The target was a bacterial thiol peroxidase, with the sequence: MATTRRCSPLAQERTGIVTFRGQPVTLLGPELKTGQKAPDFRVLANDLSEVTLADSAGKVRLISVVPSLDTGVCDRQTRRFNEEATKFPEVEVLTISMDLPFAQARWCGAAGVERVKTLSDHREASFGLAYGLLIKELRLLTRAVVIVDQDDVVRYVQIVPEVGTDPDYEAALAALAQVT

The starting design was a minibinder of 94 residues: SSPSRMMRLFGNMQMRALAEFQKYQRKKERKRREEGVPNGFDDANFREYLRGFLRAHEDFLRELEAVETDDQEMKDFFRSIARRFARALRELLA

The site lay mostly on loops of the target. Phe20, Leu138 and Leu140 offered one nonpolar surface, met by binder helices 1 and 3, and Leu100 and Phe102 another, met by helices 2 and 3. Among the site's charged residues were Arg21, Asp70, Asp99, Arg106, Arg123 and Arg139. Every structure and change in binding described here was computed, and none was measured. All mutations were made in the binder, and each step was built on and compared with the running best, initially the starting design.

The first step, p.Met74Gly with p.Phe77Leu in helix 3, was predicted to be harmful. Both original side chains had rested against target Phe20. Leucine still did, but glycine only grazed target Arg21, and the binder shifted, giving up contacts with target Thr71, Leu100 and Ala103. Thinner nonpolar cover or a helix loosened by glycine may have been responsible, although the mutations were not separated.

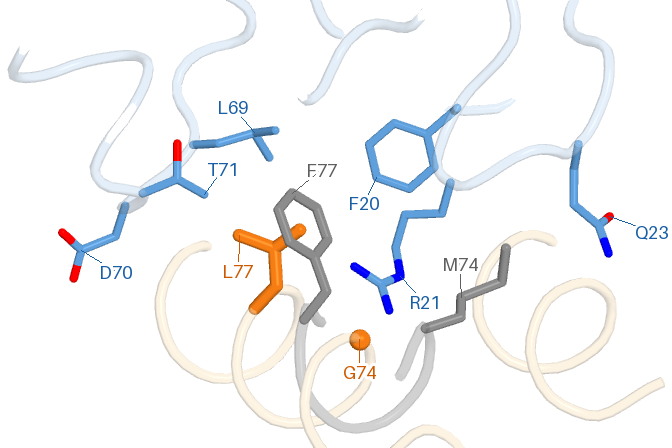
The p.Met74Gly and p.Phe77Leu mutations, with old side chains in gray, new ones in orange and target residues, including Phe20 and Arg21, in blue. Here and below, any dashes link polar atoms that lie close in one sampled model; the description keeps to bonds found in a majority of the models.

The loop mutation p.Asn39Asp was predicted to be harmless but no improvement, and was not kept. Neither residue made lasting contact with the target, which probably explained why the added charge mattered little.

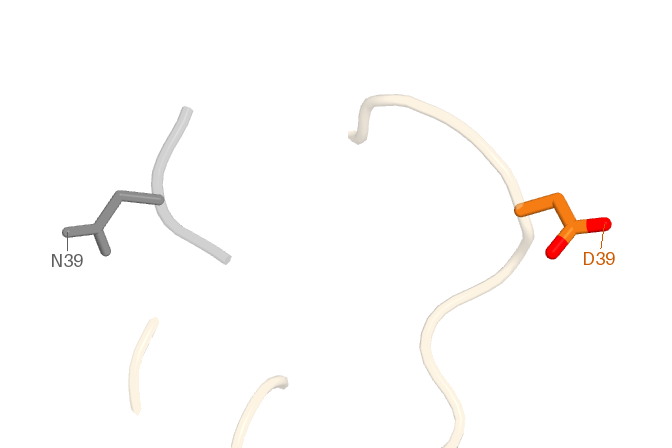
The p.Asn39Asp mutation, with the old binder laid onto the new pose and no target residue near enough to draw.

With p.Phe85Leu in helix 3, the design was predicted to bind about as well, and the running best stood. Phenylalanine had lain against target Asp99 and Ala103, whereas leucine met target Phe102, apparently an even exchange.

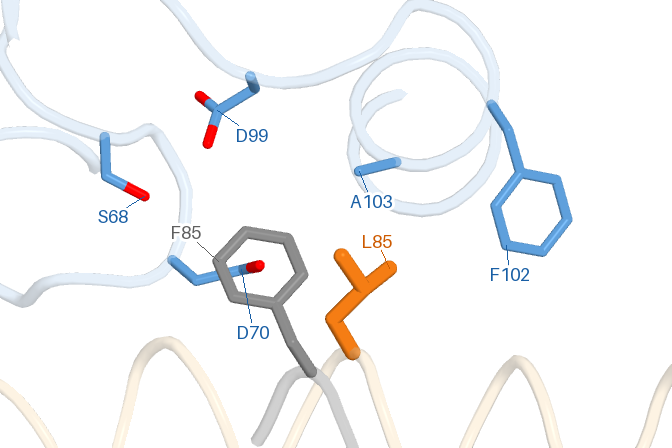
The p.Phe85Leu mutation near target Asp99, Phe102 and Ala103.

Combining p.Met7Thr in helix 1 with p.Arg84Tyr in helix 3 was predicted to be neutral, and neither was retained. Threonine left target Phe20 and Gln23, kept Leu138 and reached Glu137. Tyrosine replaced a salt bridge and hydrogen bond to target Asp70 with hydrogen bonds to Asp99 and the Ala103 backbone. Gains and losses may have cancelled.

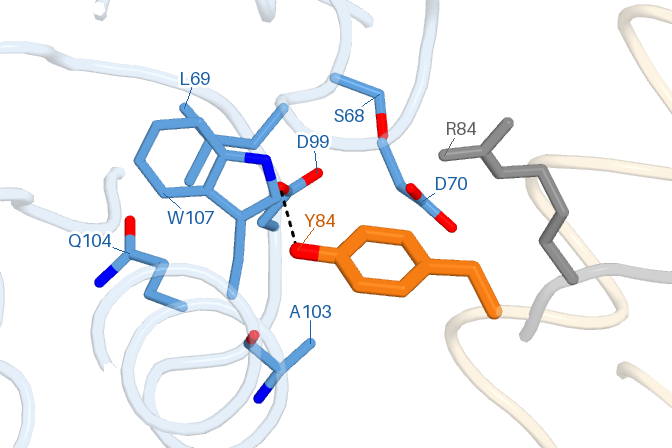
The p.Arg84Tyr mutation among target Asp70, Asp99 and Ala103.

The variant carrying p.Gln14Ser in helix 1 and p.Leu89Trp in helix 3 was less likely to bind, by the model. Glutamine had leaned on target Arg139 and hydrogen-bonded to its backbone, while the shorter serine bonded to the backbone of target Leu138. Tryptophan reached target Leu100 and Phe102 from a position previously without steady contact. Either the lost reach or the added bulk could have caused the decline.

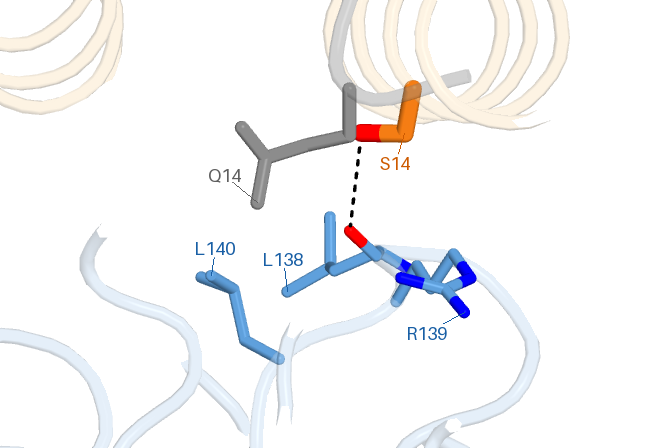
The p.Gln14Ser mutation beside target Leu138, Arg139 and Leu140.

Together, p.Met74Asp and p.Phe85Val in helix 3 were predicted to be harmful. Aspartate formed a salt bridge with target Arg21 but lost methionine's contact with Phe20, and valine left target Asp99 and Ala103, only brushing Leu100. Binder Arg84 also lost its hydrogen bond to the target Asp70 backbone. The new charge pair seemed unable to repay the combined losses.

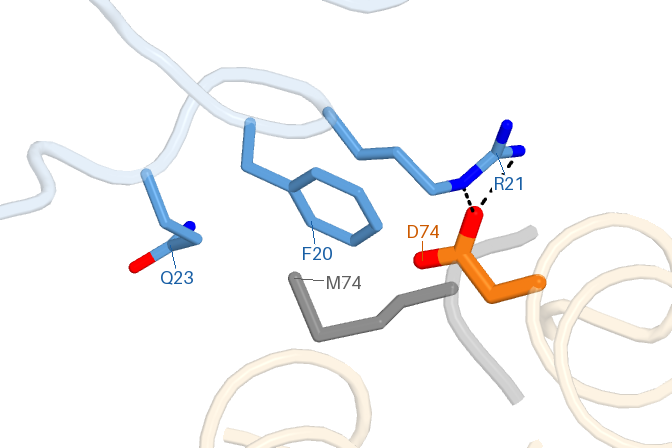
The p.Met74Asp mutation with target Phe20, Arg21 and Gln23.

After p.Phe10Asn in helix 1, the design was predicted to bind far worse. The ring had sat against target Leu138 and Leu140, nonpolar side chains that a small amide would cover poorly. That explanation remained an inference, because the variant could not be placed reliably on the target.

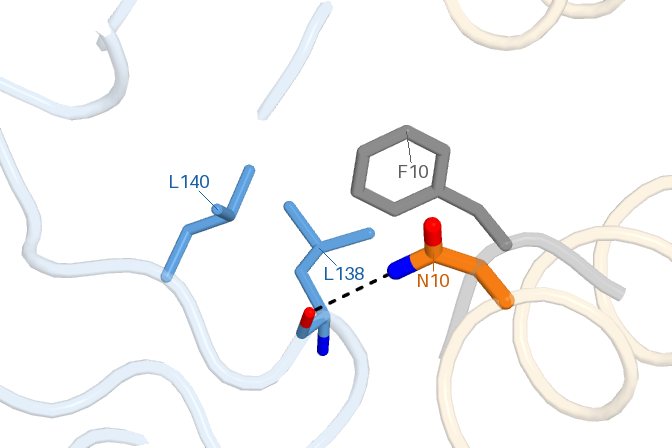
The p.Phe10Asn mutation with target Leu138 and Leu140.

In helix 3, p.Ile81Thr was predicted to be harmless, though it did not replace the running best. Isoleucine had touched target Thr71 and the smaller threonine found no regular partner, suggesting that this contact contributed little.

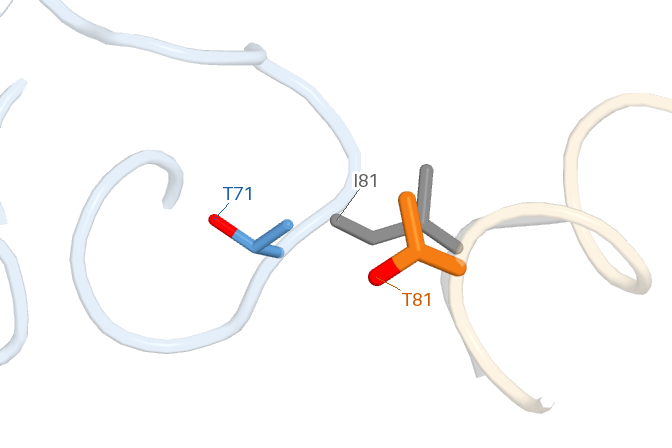
The p.Ile81Thr mutation near target Thr71.

By the model, p.Phe78Lys in the same helix made the design far less likely to bind. Phenylalanine had nestled against target Phe20 and Leu138, and with lysine no trustworthy arrangement of the complex emerged. Burying a charge against these residues would presumably cost hydration without providing an opposite charge in return.

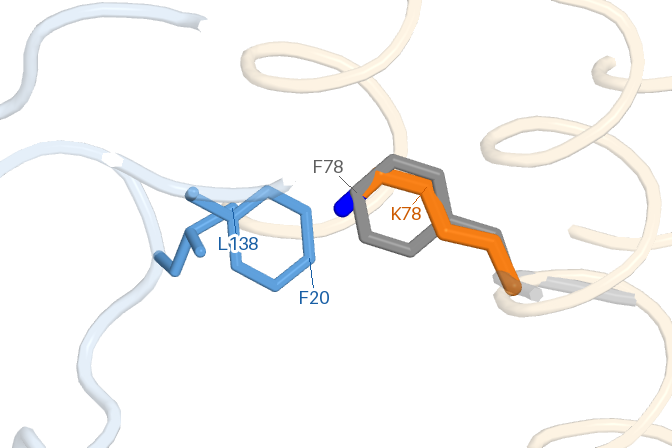
The p.Phe78Lys variant laid onto the earlier design's pose, with target Phe20 and Leu138.

The helix 1 mutation p.Leu18Glu was predicted to be very harmful. Leucine had lain along target Arg123 and Arg139, while glutamate kept only Arg139, forming a salt bridge with it. Arginine has a hydrocarbon stem as well as a charged tip, and covering the stems may have been worth more here than pairing with the charge.

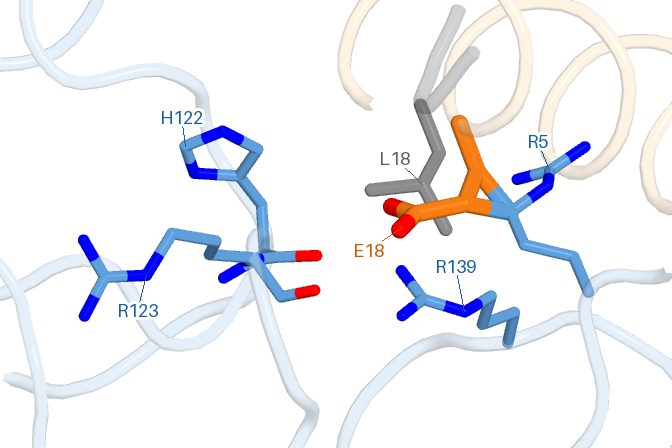
The p.Leu18Glu mutation near target Arg123 and Arg139.

A design with p.Phe77Gln in helix 3 was predicted to bind worse. The aromatic contact with target Phe20 disappeared, and glutamine scarcely reached target Arg21. This again suggested that the surface around target Phe20 preferred nonpolar partners.

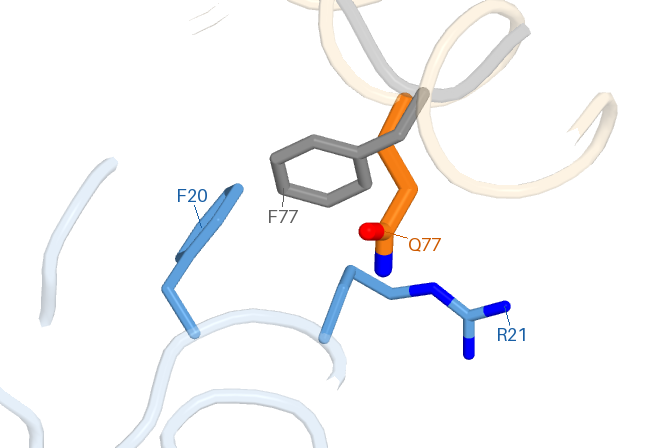
The p.Phe77Gln mutation beside target Phe20 and Arg21.

The next step, p.Met15Glu in helix 1, was predicted to be neutral and was set aside. Methionine had only skimmed target Arg139, and glutamate, despite its complementary charge, made no persistent contact. The position appeared to be peripheral.

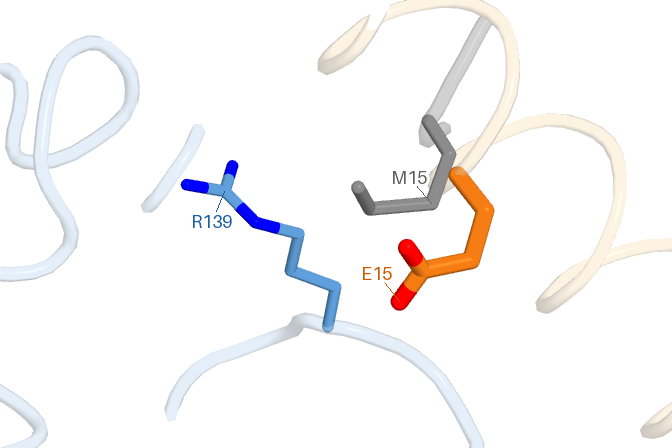
The p.Met15Glu mutation with target Arg139.

With p.Phe85His in helix 3, the design was predicted to bind far better and became the running best. Histidine preserved the contacts with target Asp99 and Ala103, added Leu100 and hydrogen-bonded to Asp99. A compact ring able to satisfy a carboxylate plausibly suited this spot better than the nonpolar phenylalanine, leucine or valine. Elsewhere, binder Gln14 gained a hydrogen bond to the target Leu138 backbone, binder Phe77 reached target Leu140, and binder Arg84 moved its hydrogen bond from target Asp70 to Ser68.

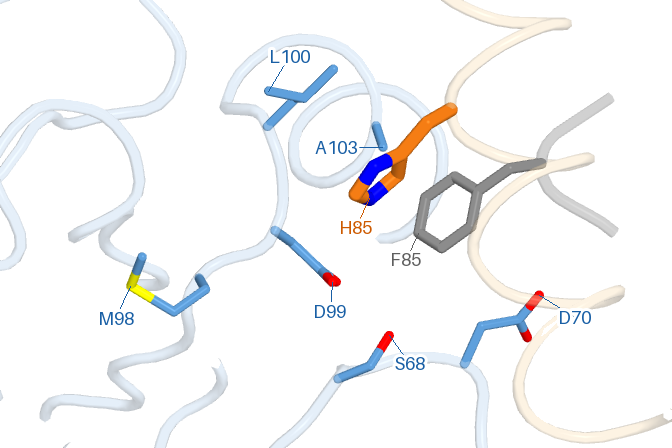
The p.Phe85His mutation among target Asp99, Leu100 and Ala103.

On this background, p.Phe53Met in helix 2 with p.Arg84Gly in helix 3 was predicted to be harmless, without gain, and the pair was not kept. Methionine held target Leu100 but lost His122. Glycine gave up arginine's hydrogen bond to target Ser68 and salt bridge to Asp99, while binder Ile81 and Ala88 settled against target Thr71 and Arg106, respectively, perhaps in compensation.

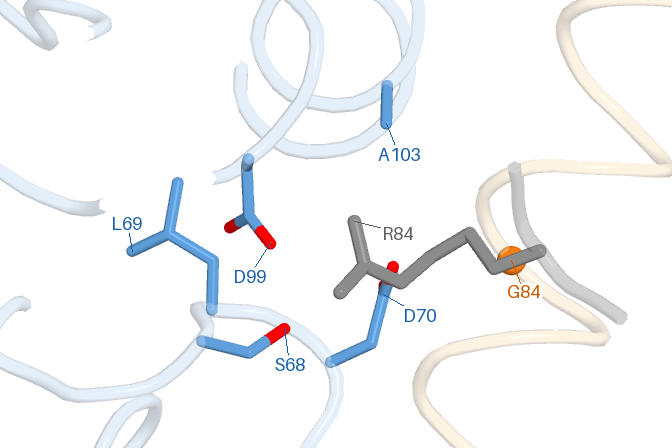
The p.Arg84Gly mutation near target Ser68, Asp70 and Asp99.

Pairing p.Arg84Gly instead with p.Phe21Asp in helix 1 was predicted to be helpful, and both entered the running best. Binder Phe21 had rested on target Arg123 and Glu124, whereas aspartate formed a salt bridge with that arginine. The glycine backbone hydrogen-bonded to target Arg106, and binder Gln25, Tyr49 and Ile81 picked up target Arg123, Phe102 and Thr71, respectively. The salt bridge was a plausible contributor, but neither mutation was tested alone, so the gain belonged to the pair.

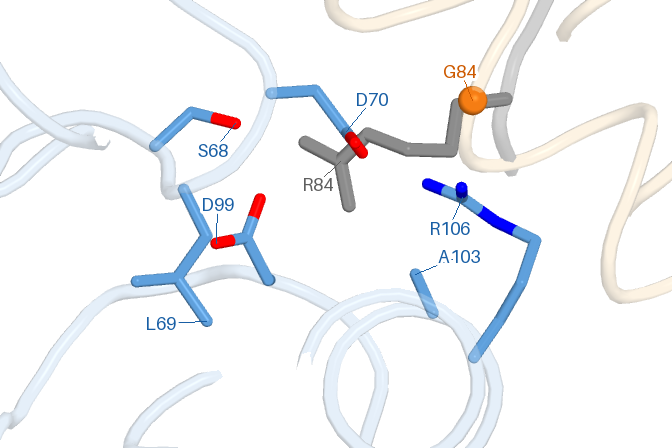
The p.Arg84Gly mutation near target Asp70, Asp99 and Arg106.

The helix 2 mutation p.Phe46Tyr left the design about as likely to bind, by the model, and was not carried forward. Either ring lay against target Phe102, and the hydroxyl appeared to add nothing.

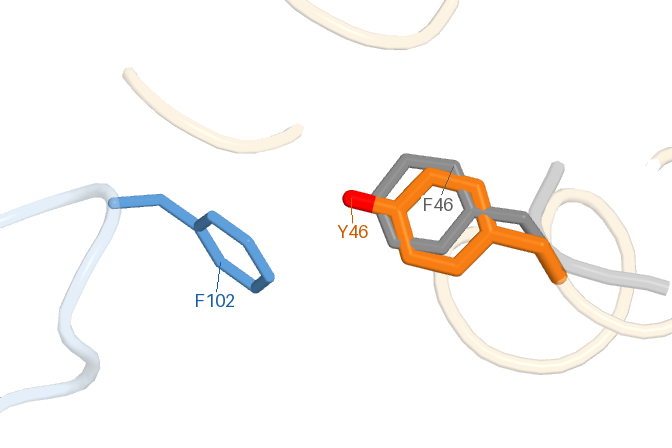
The p.Phe46Tyr mutation beside target Phe102.

In a binder loop, p.Asp71His was predicted to be neutral, leaving the running best unchanged. A salt bridge to target Arg21 was lost, while binder Phe53 gained contact with target Phe102. The bridge may have been dispensable because binder Glu73 also paired with that arginine in the running best.

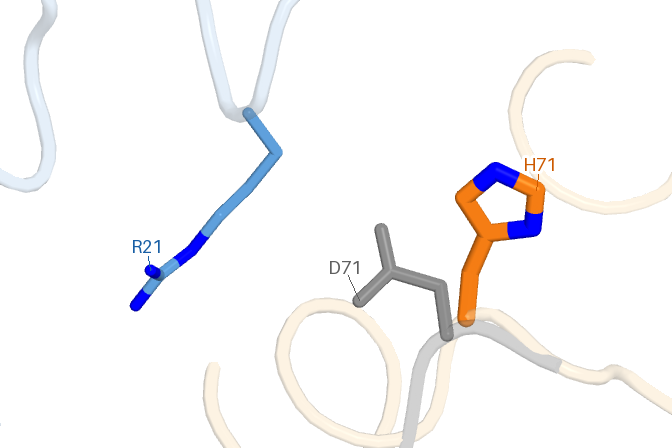
The p.Asp71His mutation with target Arg21.

The combination of p.Asp21Trp in helix 1 and p.His85Trp in helix 3 was predicted to bind worse. Binder Trp21 traded the salt bridge with target Arg123 for a hydrogen bond to its backbone. Binder Trp85 still hydrogen-bonded to target Asp99, but left Ala103 for Met98 and Leu140. The lost charge pair, the larger rings or both may have been at fault.

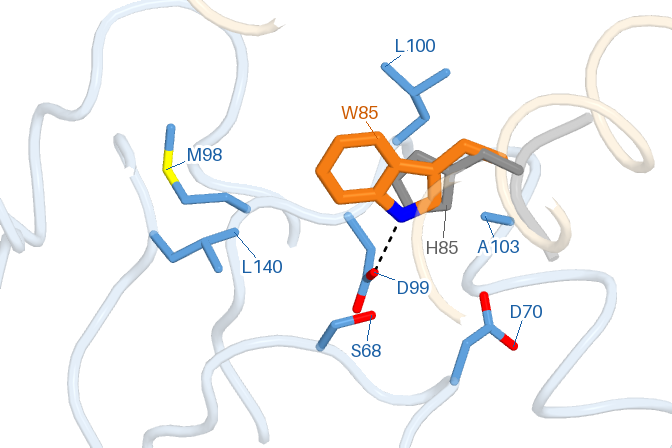
The p.His85Trp mutation among target Met98, Asp99, Ala103 and Leu140.

The best design overall carried p.Phe21Asp, p.Arg84Gly and p.Phe85His, and was predicted to bind far better than the start. Its sequence was: SSPSRMMRLFGNMQMRALAEDQKYQRKKERKRREEGVPNGFDDANFREYLRGFLRAHEDFLRELEAVETDDQEMKDFFRSIARGHARALRELLA

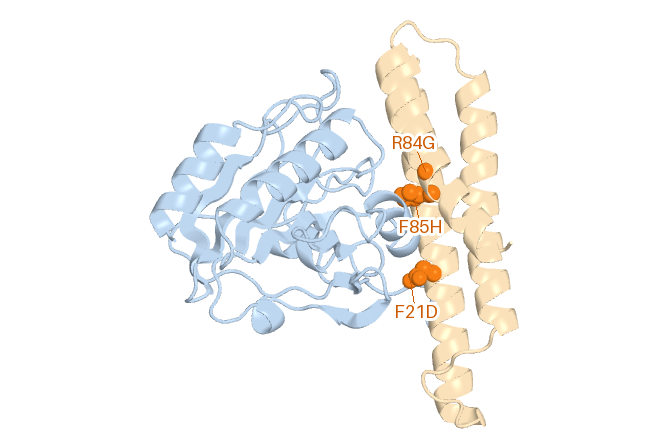
The whole final complex, with the target in pale blue, the binder in pale orange and the side chains that differ from the start as orange spheres.

Overall, the predictions favored aromatic side chains at binder positions 10, 77 and 78 over target Phe20, Leu138 and Leu140, and leucine at binder position 18 against target Arg139. Polar residues were favored at particular places: most clearly binder His85, hydrogen-bonded to target Asp99, and also binder Asp21, facing target Arg123, in combination with binder Gly84. Binder positions 15, 39, 46, 71 and 81 tolerated the single mutations tried. The predictions argued against polar or charged replacements at binder positions 10, 18, 77 and 78, even where a salt bridge formed. Less certainly, since the evidence came from paired mutations, they favored keeping binder Gln14 and Met74 and avoiding tryptophan at binder positions 21, 85 and 89.